Engineer: The target is an archaeal HTH dtxR-type domain-containing protein: MKKETSRLEDYLEAIYRLSHDKGYASTVDLSDMLQVKPPTVSTMVGNLAKKGYLVHEPYRGMKLTEKGEKVARSVISRHGIISEFLSLIGVEEVTAHQDTEGIEHYIQPITVHKIAKLVEFLRKNPKQMKAIRDYIEG

The starting nanobody, numbered sequentially, is: QVQLVESGGGLVQPGGRLRLSCAASGFEFGIYSMQWYRQSPGTERELVAAITSLFGITDYGDSVKGRFTISRDNAKTTVYLEMNSLKPEDTATYYCSARGRISRYWGRGTQVTVSS

Modelled complex:
């Protein structure tokens, strides 16, 4: 079950990606990307605007504020680090993606930071990486 | 617009080698993990190789481990698959894929045929 806070982050990332992929983000695009009905999208967008995460631009849809963009970038970074960790320890691509989605909204920044350090160490140390992977697969 | 364009497929004899390329455009390549999938008629699409966006951690399907190598060039927004020691069972359409946190893109595929 997806939590309300994870919905907020999903919207901000979706707006971020649509803005970079096609130059603007619309309610229809969000509805399609997030698989959420348009009235629900409109309600959430309104709430995000009230909280200062985005603004509506006439005839161009919506645009993230710096506050909104910061959250979107943080969510993308956190996802990447957790996904890298799962891949490093041998979790296959599909499962790694699914489990990352299940973890990322509940994990604290300090935990993500420690995981990032561990992944970086193992990437730089192939013998230790191999030993760990051999043990896990063994 | 998002595009993933595979190239480098073809007909090759058993034991041969090929290099596939996938040129990407229309999205922020450096934050997407990249994959190669393959599919033979009558089968499910299966993962061949994957490479993560941040540290380039690679993973391979059991049947290709040790023979295939995935790599990426973020400056050229291109992902590669080096295929060595090719076998008839490697015959398939090979698809490039990009996975972000909330989005997934696919190429149209390139045919690889290894004569028995």
């Amino acid at each position: 079950m997806k939590k309300e806070t994870s919905r907020l982050e999903d919207y901000l990332e979706a707006i971020y990606r649509l803005s970079h992929d096609k130059g603007y983000a619309s309610t229809v695009d969000l509805s399609d990307m997030l698989q959420v009905k348009p009235p629900t999208v409109s309600t959430m967008v309104g709430n995000l605007a009230k909280k200062g995460y985005l603004v509506h631009e006439p005839y161009r849809g919506m645009k993230l504020t710096e506050k909104g963009e910061k959250v979107a970038r943080s969510v993308i970074s956190r996802h990447g680090i957790i996904s890298e960790f799962l891949s490093l320890i041998g979790v296959e691509e599909v499962t790694a993606h699914q489990d990352t989605e299940g973890i990322e909204h509940y994990i604290q920044p300090i935990t993500v930071h420690k995981i990032a350090k561990l992944v970086e160490f193992l990437r730089k140390n192939p013998k230790q990486m191999k030993a760990i992977r051999d043990y896990i697969e063994g | 617009q998002v595009q993933l364009v595979e190239s480098g497929g073809g007909l090759v004899q058993p034991g041969g080698r090929l290099r596939l390329s996938c040129a990407a455009s229309g999205f922020e390549f450096g934050i997407y993990s990249m994959q190669w999938y393959r599919q033979s008629p009558g089968t499910e699409r299966e993962l061949v190789a994957a490479i993560t966006s941040l540290f380039g951690i690679t993973d391979y399907g059991d049947s290709v481990k040790g023979r295939f190598t995935i790599s990426r060039d973020n400056a050229k927004t291109t992902v590669y698959l080096e295929m060595n020691s090719l076998k008839p069972e490697d015959t398939a359409t090979y698809y490039c894929s990009a996975r972000g946190r909330i989005s997934r893109y696919w190429g149209r595929g390139t045919q690889v045929t290894v004569s028995s």

Analyst: Every structure and outcome here is computed, and none is measured.

Engineer: The binder's I57, in CDR2, rests against target S87 and L88. What does I57R do?

Analyst: Predicted binding is greatly reduced, and no reliable pose emerges. A long, charged side chain probably suits this partly hydrophobic patch poorly.

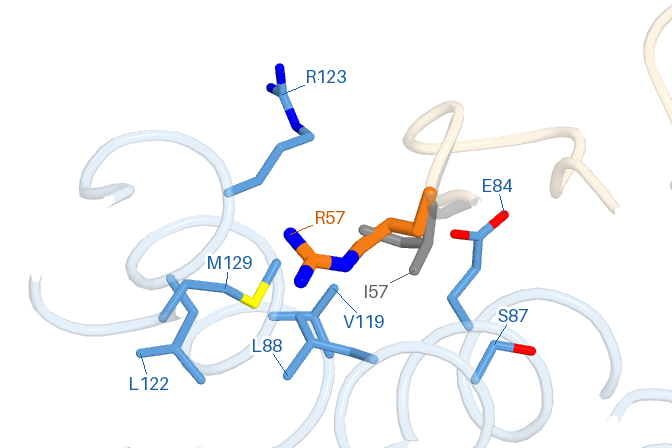
I57R overlaid on the parent's pose near target S87, L88 and R123, with the old side chain gray, the new one orange and target residues blue. These views use one predicted model apiece and draw its polar contacts as dashes; the text goes by what most predictions agree on, which may be fewer bonds.

Engineer: In CDR3, S103 only grazes target R17. What about S103D?

Analyst: That gives a predicted gain and becomes the parent sequence, the best so far. The aspartate forms a salt bridge with R17, which likely outweighs binder R101's lost packing against target D10.

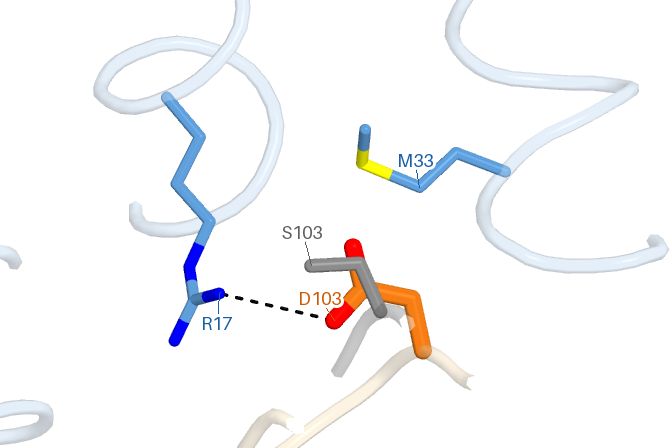
S103D with target R17 and M33.

Engineer: In CDR2, T52 touches and hydrogen-bonds to target E84. How does T52K fare?

Analyst: It ranks lower than the parent sequence. The lysine hydrogen-bonds to target S83 and lies against S83, E84 and S87, while binder Q35 loses its hydrogen bond to target E93. Burying a charge without gaining a salt bridge may be the cost.

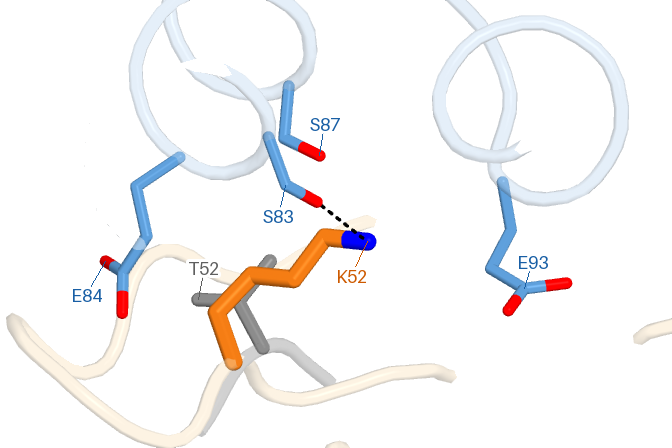
T52K with target S83, E84, S87 and E93.

Engineer: Nearby, L54 contacts target G80 and E84, and its backbone hydrogen-bonds to E84. And L54E?

Analyst: It is predicted to bind more weakly. The backbone bond survives and a salt bridge to target R123 appears, but the G80 contact goes, as does binder Y37's hydrogen bond to target E93. Replacing hydrophobic packing with an acid beside E84 probably costs more than the bridge returns.

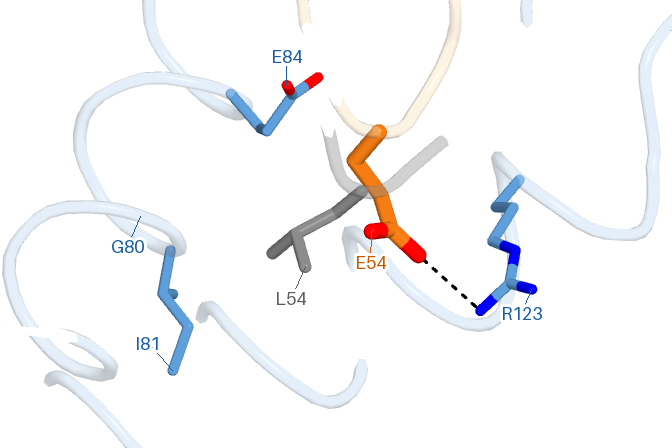
L54E with target G80, I81, E84 and R123.

Engineer: G100, in CDR3, lightly brushes target R17 and H97. What happens with G100D?

Analyst: There is a large predicted loss, with no trustworthy pose. The loop may need glycine's small size or flexibility, or the acid may be repelled by target E13.

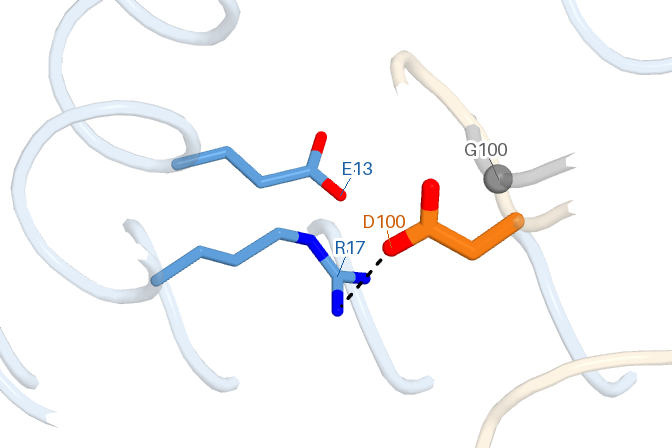
G100D with target E13 and R17.

Engineer: Its neighbor R101 forms salt bridges with target D10, E13 and E104, and lies against V75 and H79. What of R101E?

Analyst: It ranks far lower, and the complex cannot be modelled with confidence. Reversing the charge in that acidic cluster presumably turns attraction into repulsion.

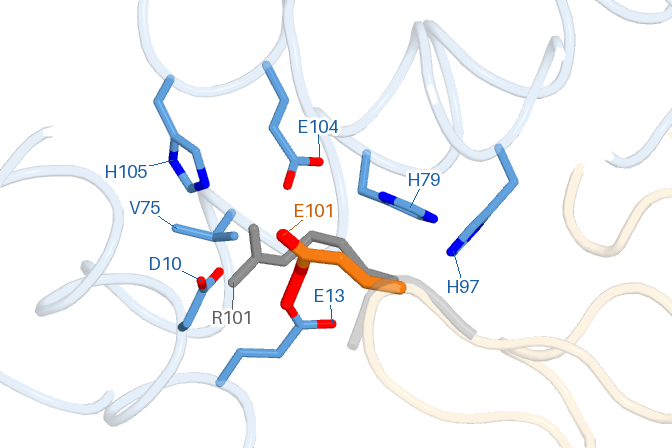
R101E with target D10, E13, V75, H79 and E104.

Engineer: In CDR1, I31 sits against target R17 and I76. How does I31T compare?

Analyst: Predicted binding is improved, so it joins S103D in the parent sequence. Threonine keeps the I76 contact and hydrogen-bonds to R17, apparently suiting this partly polar spot. Binder Q1 and E28 also gain hydrogen bonds to target D21 and Y16, respectively, though binder Q35 loses its bond to target E93.

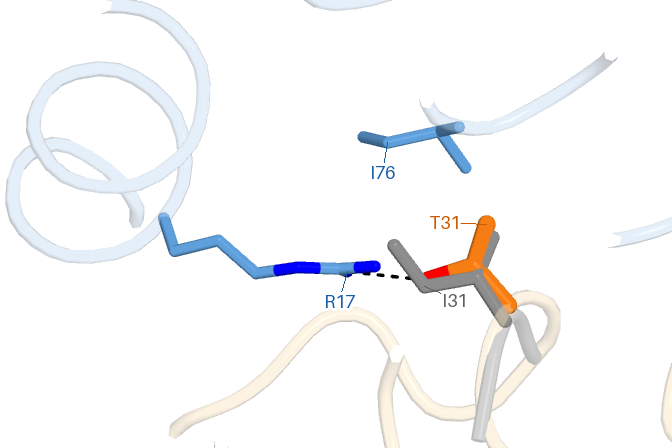
I31T with target R17 and I76.

Engineer: G26, also in CDR1, just skims target H20 and D21. What does G26R bring?

Analyst: A predicted loss. The arginine only grazes target R17 and D21, with no salt bridge, while binder R99 gains a hydrogen bond to target H97. These contacts don't explain the drop.

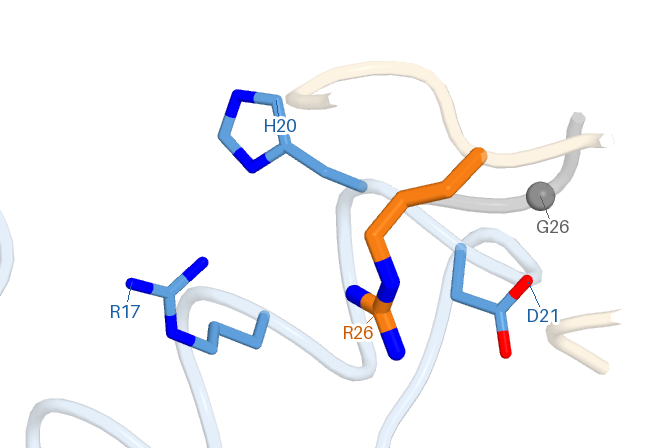
G26R with target R17, H20 and D21.

Engineer: L54 now touches target G80, I81 and E84, and keeps its backbone bond. What about L54I?

Analyst: Predicted binding is essentially unchanged, so leucine stays. Isoleucine makes the same contacts, as seems natural for a similar hydrophobic residue. Extra contacts elsewhere, including binder F55 with target E120 and R123, bring no clear benefit.

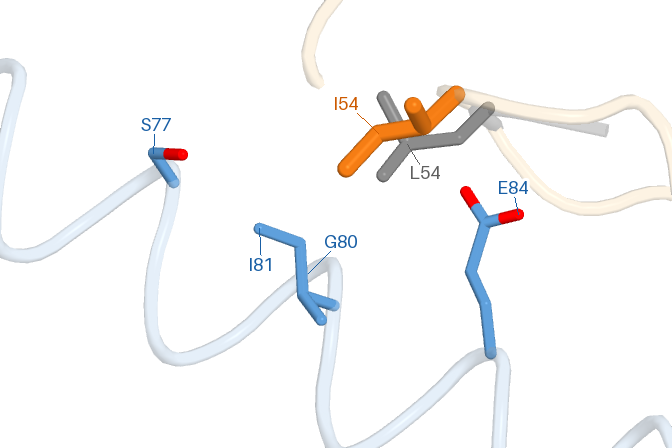
L54I with target S77, G80, I81 and E84.

Engineer: R99, in CDR3, lies against target E93 and H97 and forms a salt bridge with E93. How does R99K do?

Analyst: It is inferior by the score. Lysine still touches H97 but loses E93 altogether. Positive charge alone seems insufficient, and arginine's reach and broad guanidinium group probably matter.

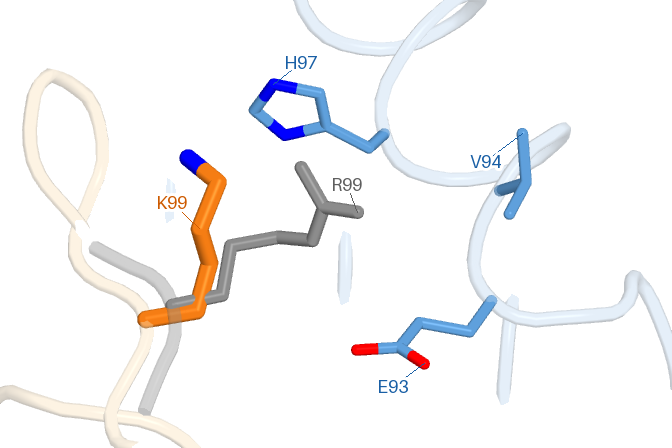
R99K with target E93, V94 and H97.

Engineer: S53, in CDR2, hydrogen-bonds to target E84 through its backbone. What follows from S53E?

Analyst: It ranks about level with the parent sequence, which stands. The backbone bond persists, which may be why a like charge close to E84 is tolerated.

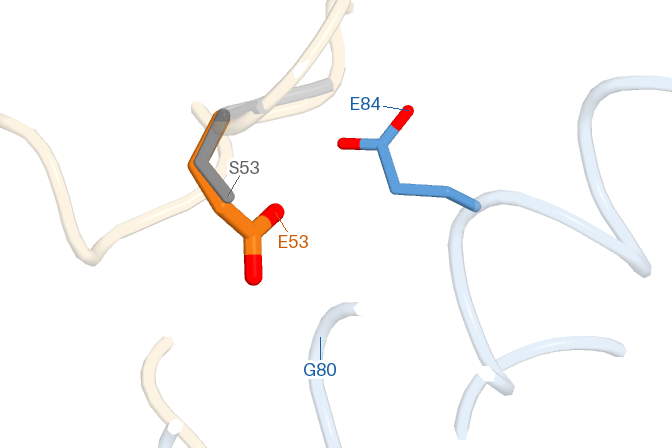
S53E with target G80 and E84.

Engineer: And S53M, replacing that same backbone-bonded serine?

Analyst: Predicted binding hardly changes, and serine stays. Methionine keeps the bond and adds contact with target G80. This position appears to contribute mainly through its backbone.

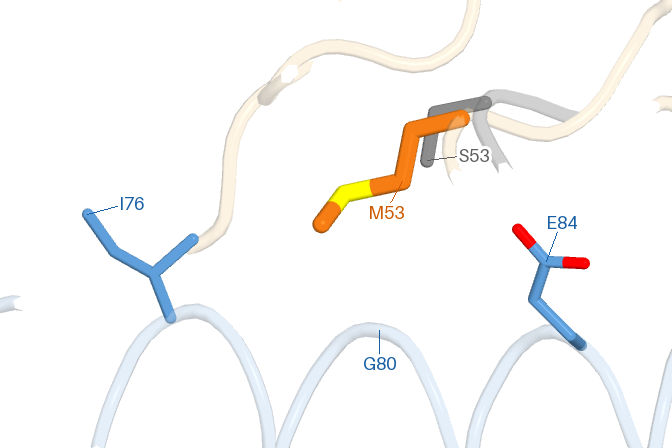
S53M with target I76, G80 and E84.

Engineer: T52 still touches and hydrogen-bonds to target E84. What does T52Y do?

Analyst: It is predicted to bind more tightly and is carried into the parent sequence. Tyrosine gives up the hydrogen bond but covers target S83, E84 and S87. Lysine reached those residues too, so the broad, uncharged ring is the likely advantage. Shifts elsewhere may contribute: binder F55 trades packing on target R123 for A116 and E120, and binder E28 meets target H20.

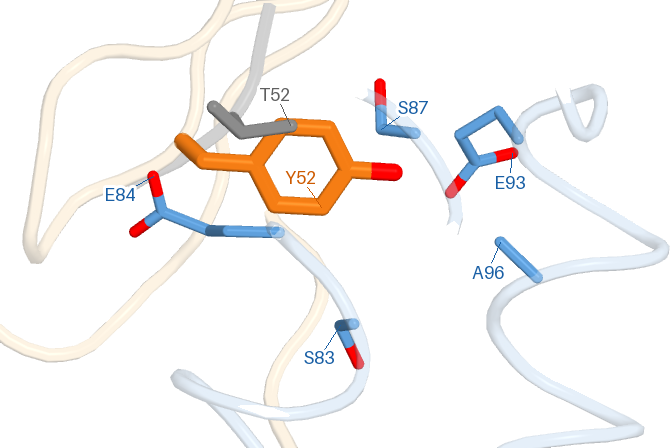
T52Y with target S83, E84, S87, E93 and A96.

Engineer: In this parent sequence, L54 rests on target I81, with its backbone still bonded to E84. And L54F?

Analyst: The ranking is about the same, so leucine remains. Phenylalanine keeps the bond and exchanges I81 for target I76, S77 and G80. Taken with the isoleucine and glutamate results, this suggests that hydrophobic character matters more than exact shape.

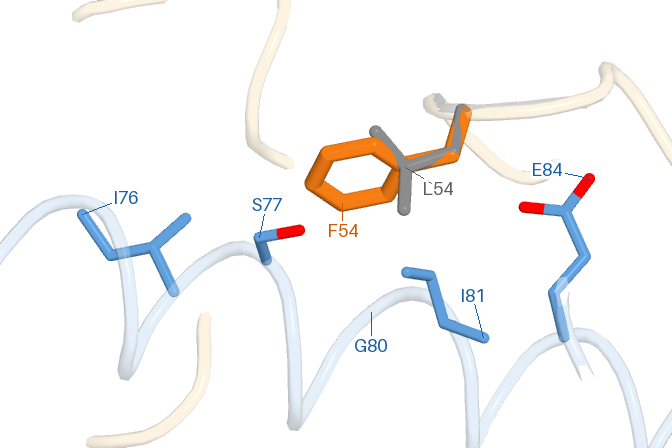
L54F with target I76, S77, G80, I81 and E84.

Engineer: D103 has its salt bridge to target R17. How does D103F fare?

Analyst: Predicted binding is reduced. The ring settles against target A14, R17 and M33, but the bridge disappears and binder I102 loses contact with M33. The added packing apparently cannot replace the charge pair.

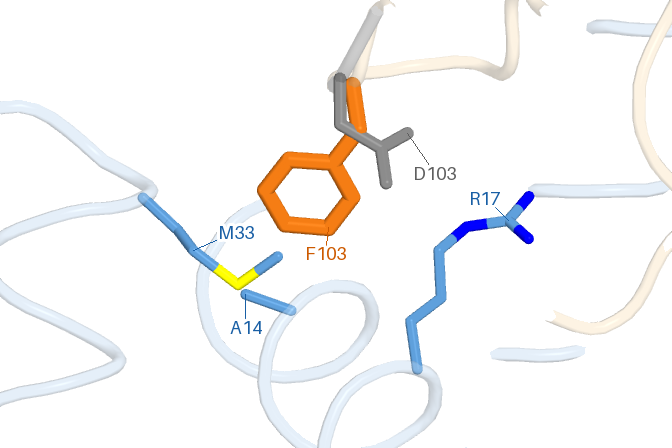
D103F with target A14, R17 and M33.

Engineer: Which design is best overall?

Analyst: I31T+T52Y+S103D, which ranks far above the start and has a confidently predicted interface: QVQLVESGGGLVQPGGRLRLSCAASGFEFGTYSMQWYRQSPGTERELVAAIYSLFGITDYGDSVKGRFTISRDNAKTTVYLEMNSLKPEDTATYYCSARGRIDRYWGRGTQVTVSS

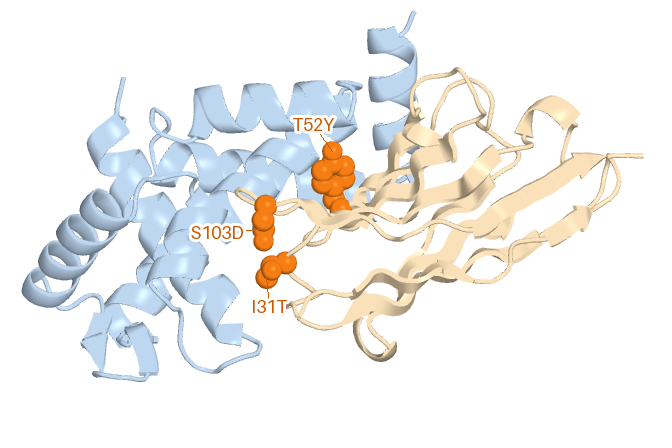
The final complex, with the target pale blue, the binder pale orange and the mutated side chains as orange spheres.

Engineer: What does this target want from a binder?

Analyst: The predictions favor arginines facing its acidic residues: binder R101 at target D10, E13 and E104, and binder R99 at target E93. Target R17 favors polar partners, with an aspartate at binder position 103 and hydrogen bonds from binder T31 and Y32.

Around target E84, they favor CDR2 backbone hydrogen bonds and uncharged packing: tyrosine at binder position 52, a hydrophobic residue at 54 and isoleucine at 57, while 53 is tolerant. Binder F55 and I102 add hydrophobic contacts, though neither was mutated.

The mutations to avoid, by these predictions, put acids at binder positions 54, 100 or 101, lysine at 52 or 99, arginine at 26 or 57, or phenylalanine in place of the aspartate at 103.